# Designing an antibody Fv against a mannitol enzyme IIA

The target is the mannitol-specific phosphotransferase enzyme IIA component from Bacillota.

Target sequence: MPFIQTEMIRLNQTFNTTAEAINAAGEVLHAAGCVSPAYIEAMHERQALSSVYIGNQVAIPHGTEEAKSAVQKTGISIIQVPEGVDFGGKTAKLVIGIAGVNDEHLELLSQIAVICSDEDNVERLVRAETKEEILSLFMEEVA

Starting Fv, with heavy and light chains each numbered sequentially: VH: QVQLLESGAVLARPGTSVKISCKASGFTFTGQETHWVKQRPGQGLEWIGGNGGGYGKPMYDPKFQGRVTITADTSTSTVFMELSSLRSEDTAVYYCARELIDIVFYWGQGTLVTVSS VL: DIQMTQSPSSLSASVGDRVTITCKASQDIFVALSWYQQKPEKAPKSLIYYAGFRADGVPSRFSGSGSGTDYTLTISSLQPEDFATYYCLQQSSKLLTFGGGTKVEIK

Predicted complex (target, then binder):
């Protein structure tokens, strides 16, 4: 199932705050028809409960459990932030928004974790110069 | 700095109840789930249940269903576990653990409960 | 209810050895698997989460891998402080399940 298309990828972004990065990740999902605006609010609520930083300079903004009704279809957004952005005291250089219906949320998370638990993969994603490079690396593990 | 501080050791008789506490500091208390884990002397870790955080209902392992109640007092950042109808096999260390990043546990120091006739 | 089968239940090893511990789940757990280290009379300590991420302060000799039903903890070069009991935990279900534990002893 193609959860990722080049339209879901933003290269070389810069953010001053965690909130800006979350908004960017959520707006990509919204523009693609994956979520309603209420899901973006839920992504902020989720970060406030505990950081959505997962490790290895990666953050995974996603909504609270109560926000399931705000997800219309499954998708991820991939925001490349080479200079980094704060997520609860940790620096993220890759911000991956997640919205999934039913079990697809868990499947997306597992695929992202497999890719991103390898520090070399994260470095390749952060250094990628084209959306196609990012997509290719994810299609090796996500597809 | 995240800390989970459990209440002191308990000596109890069979058939009675015990209520132990787990006080959290250093992070937002609401919204995150607190779990209780049993470890008998020389044995492995056994999940008892969780409080469901601020949004869900408590869930319990079927082995403890009906004897355990997990509650929380948000004003004191404290989670409690009450275990009733105590038996000798309830002699164990009881850990509270708190989820970070949806999956990572941060652990209390453990509470020894001794049930002896 | 998801069963977790951890093996071996114990092993003897020398300082410098490579140690491998496995956990097998009765169904796909979507990498919702953590590894914990416990020393005698101490609370467990987080080592690995989401199958492959090291918790803060965990030495790089600890690594985790796996997906689906099969998961592995590896200690690349065992150190004196690594003699302990190791547990996996699945959190894919609302009913959580620990593996049975692996005691790593000095040879």

All structures and effects described here are a model's predictions, plausible but not verified by experiment.

## 1. Light positions 30 and 32

What does light Phe30→Tyr/Ala32→Leu do to the starting design?

Prediction: The variant outperforms it in silico and becomes the running best. Light Tyr30 keeps phenylalanine's contact with target Leu106 and adds Glu107. Light Leu32 grazes target Leu106 and Leu109, where alanine had no steady contact, while heavy Tyr55 leaves target Glu66. Fuller coverage of the target helix may explain the gain, though neither mutation is isolated.

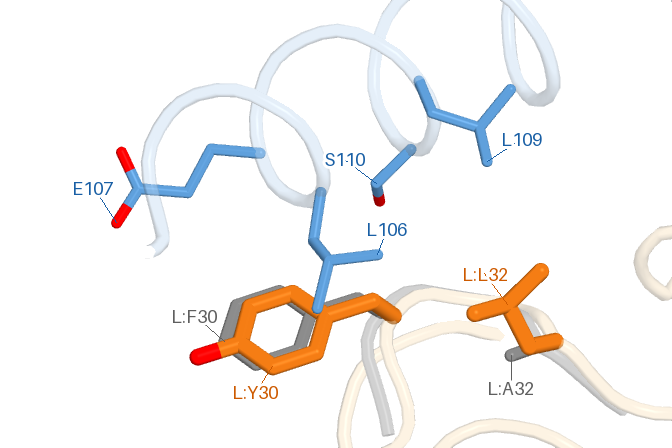
Light Phe30→Tyr/Ala32→Leu, old side chains gray and new orange, beside target Leu106, Glu107, Leu109 and Ser110 in blue. Only one of the repeated predictions is pictured each time, with dashes for its possible hydrogen bonds; the text follows the consensus of the predictions, so the two can differ.

## 2. Light positions 32 and 50

How does light Leu32→Phe/Tyr50→His fare?

Prediction: It underperforms badly in silico, with no reliable binding pose. In the running best, light Tyr50 rests against target Ile54 and Leu109. The smaller, more polar histidine may cover these hydrophobic residues poorly, or light Phe32 may crowd the helix that leucine only brushed.

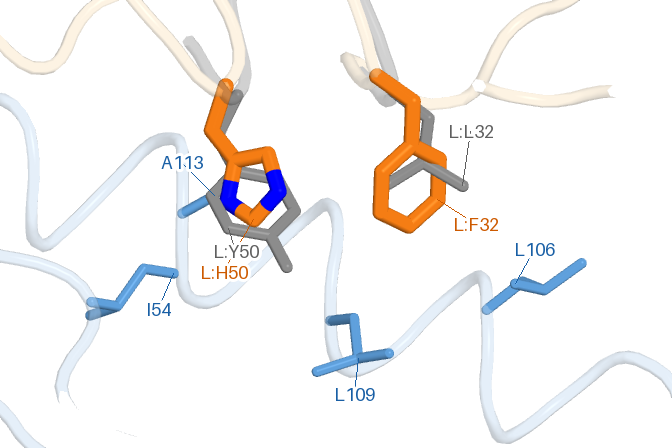
Light Leu32→Phe/Tyr50→His with target Ile54, Leu106, Leu109 and Ala113.

## 3. Heavy position 29, light position 50

What follows from heavy Phe29→Tyr/light Tyr50→Arg?

Prediction: The pair is predicted to be very harmful. Heavy Phe29 lay against target Ser51, and light Tyr50 against target Ile54 and Leu109. The variant cannot be placed with confidence, so its contacts are unknown, but a charge on that hydrophobic patch is a plausible cost.

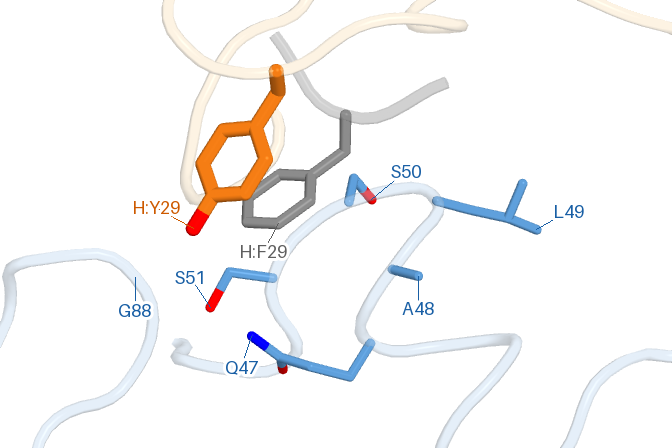
Heavy Phe29→Tyr near target Gln47 through Ser51.

## 4. Heavy positions 29 and 30

What about heavy Phe29→Tyr/Thr30→Met?

Prediction: This variant underperforms the running best in silico. Heavy Tyr29 loses the contact with target Ser51. Heavy Met30 settles against target Leu49, where threonine skimmed Ala48, Leu49 and Ser50. The new hydrophobic contact apparently does not make up for what is lost.

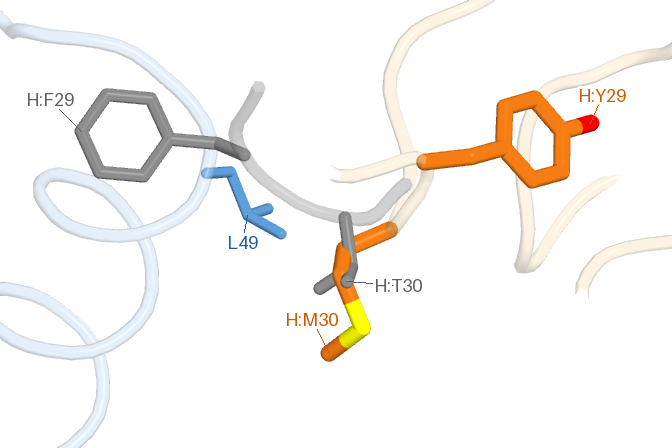
Heavy Phe29→Tyr/Thr30→Met at target Leu49, with the old binder overlaid on the new pose.

## 5. Light positions 49 and 53

Where does light Tyr49→Ile/Phe53→Glu lead?

Prediction: It is predicted to be severely harmful, leaving no dependable pose. Light Tyr49 hydrogen-bonded to the backbone of target Ile54, which an isoleucine side chain cannot do. Light Phe53 nestled among target Ile54, Gly55, Asn56, Ala113, Cys116 and Ser117, an uncharged site probably ill suited to glutamate. Either loss could be responsible.

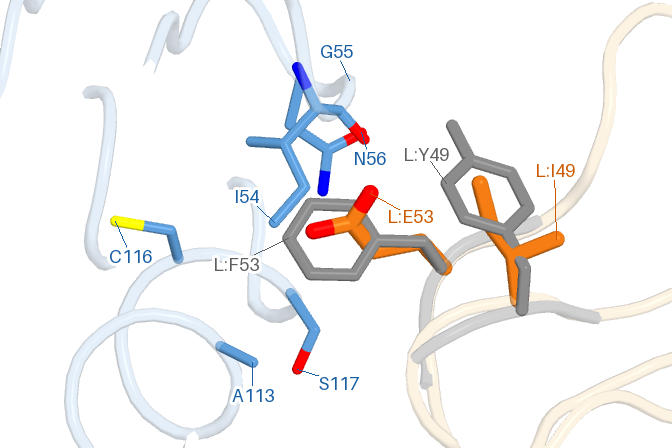
Light Tyr49→Ile/Phe53→Glu, overlaid on the earlier pose, near target Ile54, Asn56, Ala113 and Cys116.

## 6. Heavy positions 55 and 101

What should we expect of heavy Tyr55→Asn/Ile101→Gly?

Prediction: The pair is predicted to be helpful and joins the running best. Heavy Asn55 gives up tyrosine's contact with target Leu49. Heavy Gly101 trades isoleucine's packing against target Ile54 for a hydrogen bond from its own backbone to target Ser50. Glycine may let the loop fit more easily, although either mutation could supply the gain.

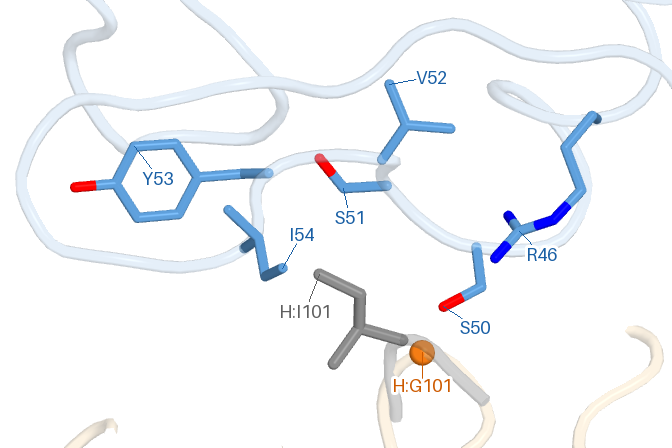
Heavy Ile101→Gly with target Arg46 and Ser50 through Ile54.

## 7. Light positions 30 and 52

How does light Tyr30→Phe/Gly52→Tyr compare?

Prediction: In silico, it underperforms by a wide margin. Light Phe30 still meets target Leu106 and Glu107. Light Tyr52 covers target Ala113, Val114 and Ser117, where glycine only brushed Ser117, and heavy Gln32 gains contact with target Leu49. These contacts do not explain the loss.

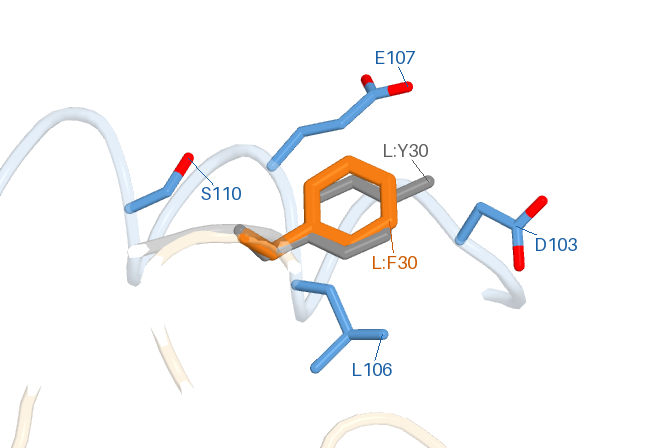
Light Tyr30→Phe beside target Asp103, Leu106, Glu107 and Ser110.

## 8. Light positions 30 and 50

What happens with light Tyr30→Arg/Tyr50→Val?

Prediction: The combination is predicted to be strongly harmful. Light Arg30 replaces packing against target Leu106 and Glu107 with a salt bridge to Glu107 and a backbone hydrogen bond to Ser110. Light Val50 meets target Ala113 instead of Ile54, and light Val31 reaches target Val114 as the pose shifts. The new polar bonds may not repay that displacement.

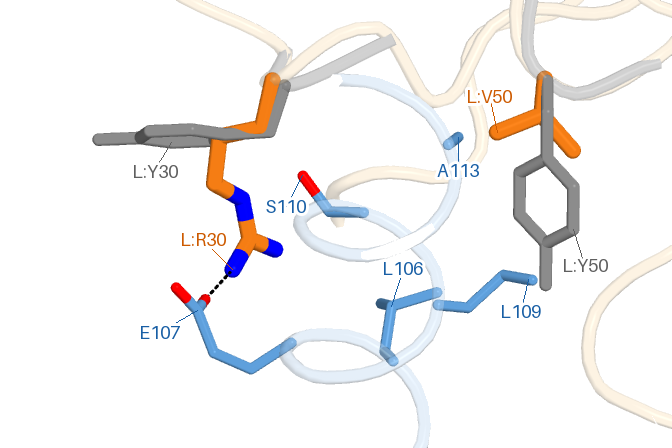
Light Tyr30→Arg/Tyr50→Val near target Glu107, Ser110 and Ala113, with the old binder overlaid on the new pose.

## 9. Heavy position 29, light position 50

How does heavy Phe29→Tyr/light Tyr50→Arg behave on the current running best?

Prediction: It underperforms in silico. Heavy Tyr29 keeps target Ser50 and Ser51, adds Ala48 and Leu49, and hydrogen-bonds to Gln47. Light Arg50 only skims target Ile54, Ile60, Leu109 and Ala113, where tyrosine sat against Ile54. Light Asp28 also approaches target Glu107. Looser packing and like-charge repulsion may outweigh the additions.

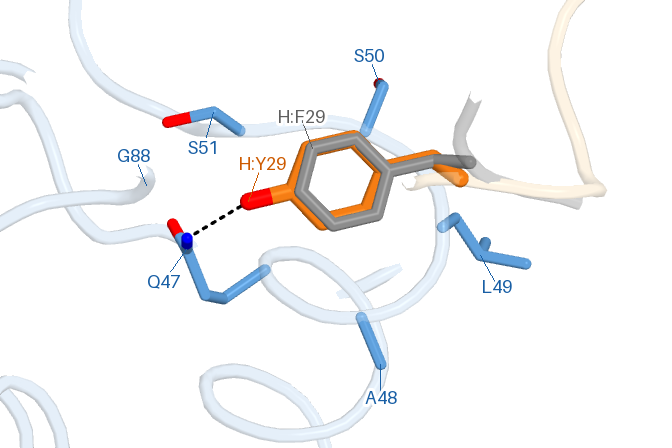
Heavy Phe29→Tyr with target Gln47 through Ser51 and Gly88.

## 10. Heavy positions 53 and 102

What does heavy Gly53→Pro/Asp102→Glu bring?

Prediction: The variant outperforms the running best in silico and replaces it. Heavy position 53 has no steady target contact before or after. Heavy Glu102 keeps the salt bridge to target Arg46, and light Tyr50 regains target Leu109. A longer acid may reach more comfortably, or proline may stiffen its loop; their effects cannot be separated.

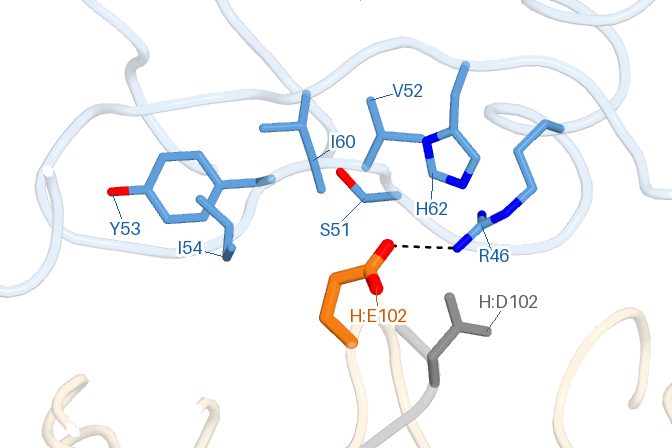
Heavy Asp102→Glu near target Arg46, Ile54 and His62, with the old binder overlaid on the new pose.

## 11. Heavy position 31, light position 92

How does heavy Gly31→Leu/light Ser92→Leu turn out?

Prediction: It is predicted to be harmless but no real advance, so the running best stays. Heavy Leu31 loses glycine's faint contact with target Leu49, while light Leu92 reaches target Leu106, which serine did not engage. These changes may cancel, or both may matter little.

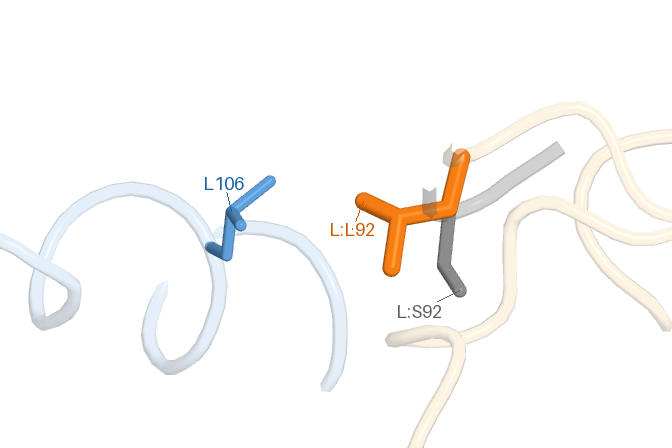
Light Ser92→Leu beside target Leu106.

## 12. Heavy position 31, light position 53

What is the effect of heavy Gly31→Phe/light Phe53→Ser?

Prediction: The variant underperforms severely in silico, and its placement is uncertain. Heavy Gly31 only grazed target Leu49, whereas light Phe53 spanned the target's Ile54 loop and Ala113 helix. Serine probably leaves that space unfilled, though bulk at heavy position 31 may also contribute.

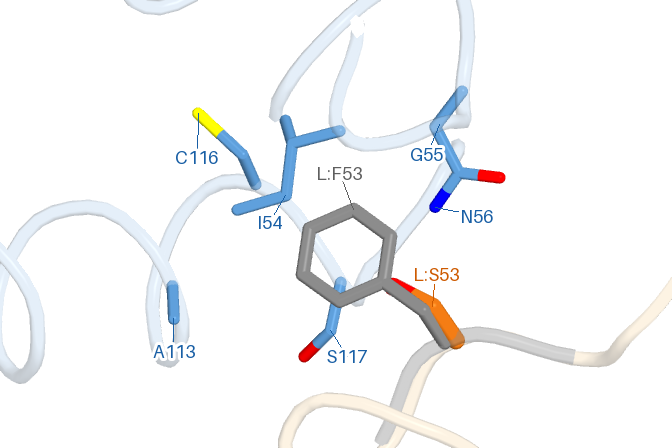
Light Phe53→Ser, overlaid on the earlier pose, near target Ile54, Asn56, Ala113 and Cys116.

## 13. Heavy position 54, light position 96

What comes of heavy Gly54→Arg/light Leu96→Trp?

Prediction: It roughly matches the running best in silico and is not kept. Where glycine had no steady contact, heavy Arg54 leans on target Leu49 but nears the positive Arg46, so repulsion may offset packing. Light position 96 engages the target with neither side chain.

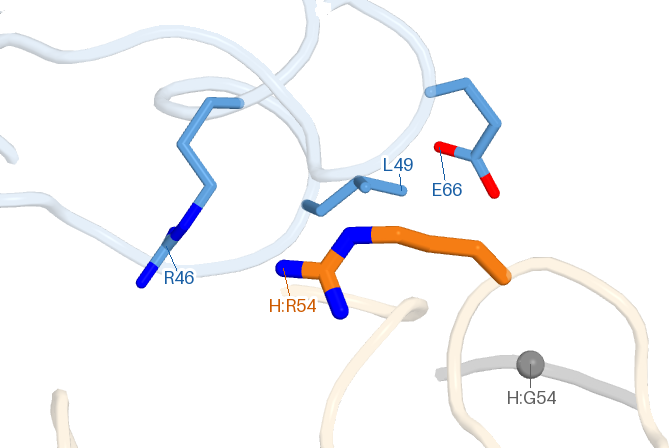
Heavy Gly54→Arg near target Arg46, Leu49 and Glu66, with the old binder overlaid on the new pose.

## 14. Heavy position 101, light position 32

And heavy Gly101→His/light Leu32→Tyr?

Prediction: Together they are predicted to be harmful. Heavy His101 just brushes target Ser50 and Ser51, as glycine now does. Light Tyr32 presses more fully than leucine against target Leu106 and Leu109, and heavy Gln32 gains a hydrogen bond to the backbone of target Leu49. The contacts offer no clear reason for the decline.

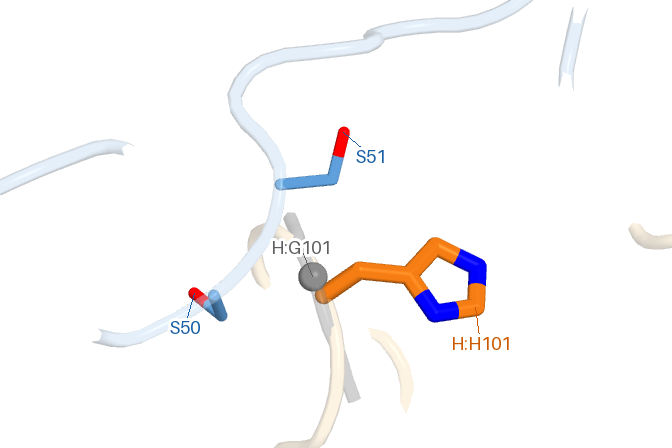
Heavy Gly101→His beside target Ser50 and Ser51.

## 15. Light positions 50 and 54

How does the design respond to light Tyr50→Val/Arg54→Tyr?

Prediction: It underperforms greatly in silico, and no trustworthy pose emerges. Light Tyr50 covered target Ile54 and Leu109, and light Arg54 formed a salt bridge with target Glu119. Valine lacks the ring's reach and tyrosine lacks arginine's charge, so both interactions probably suffer.

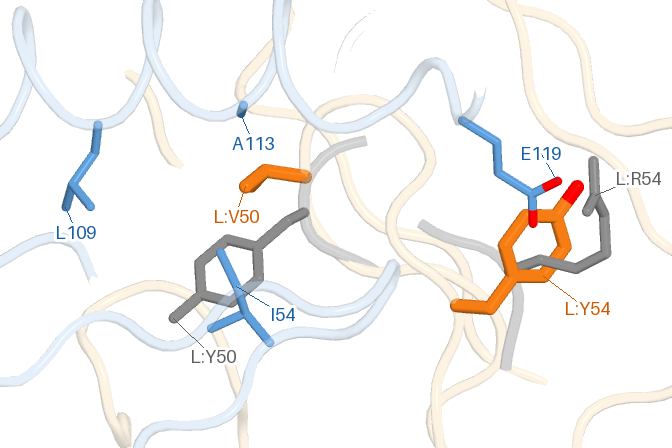
Light Tyr50→Val/Arg54→Tyr with target Ile54, Leu109, Ala113 and Glu119.

## What does this target want from a binder?

The overall best is variant 10, which far outperforms the start in silico and has a confidently modelled interface. It carries light Phe30→Tyr/Ala32→Leu and heavy Gly53→Pro/Tyr55→Asn/Ile101→Gly/Asp102→Glu.

Final sequence: VH: QVQLLESGAVLARPGTSVKISCKASGFTFTGQETHWVKQRPGQGLEWIGGNGPGNGKPMYDPKFQGRVTITADTSTSTVFMELSSLRSEDTAVYYCARELGEIVFYWGQGTLVTVSS VL: DIQMTQSPSSLSASVGDRVTITCKASQDIYVLLSWYQQKPEKAPKSLIYYAGFRADGVPSRFSGSGSGTDYTLTISSLQPEDFATYYCLQQSSKLLTFGGGTKVEIK

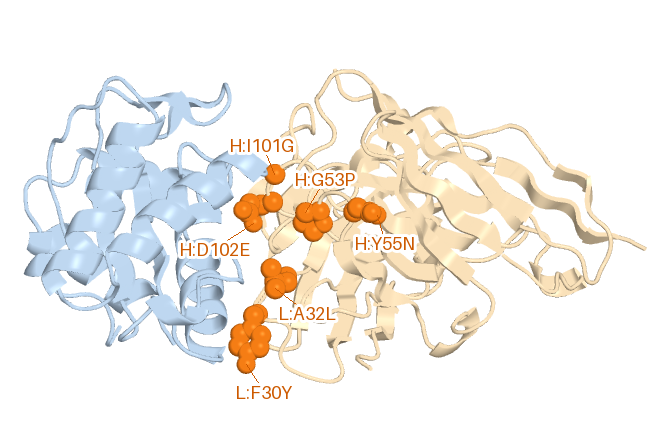
The whole final complex, target pale blue and binder pale orange, with side chains that differ from the start as orange spheres.

The predictions favor an aromatic core on the light chain. Light Tyr49 hydrogen-bonds to the backbone of target Ile54, light Tyr50 covers target Ile54 and Leu109, and light Phe53 sits between the target's Ile54 loop and Ala113 helix. Along that helix, light Tyr30 meets target Leu106 and Glu107, and light Val31 meets target Ser110.

Around this core, they favor complementary charges: heavy Glu102 for target Arg46, light Arg54 for target Glu119, and light Asp56 for target Lys90. Leucine at light position 32 and glycine at heavy position 101 also belong to the preferred combination.

They argue against replacing the core rings with smaller or charged side chains: every such variant underperforms, although each carries two mutations. They also caution against adding bulk merely to gain contacts, since several variants make new contacts and fare no better, or worse.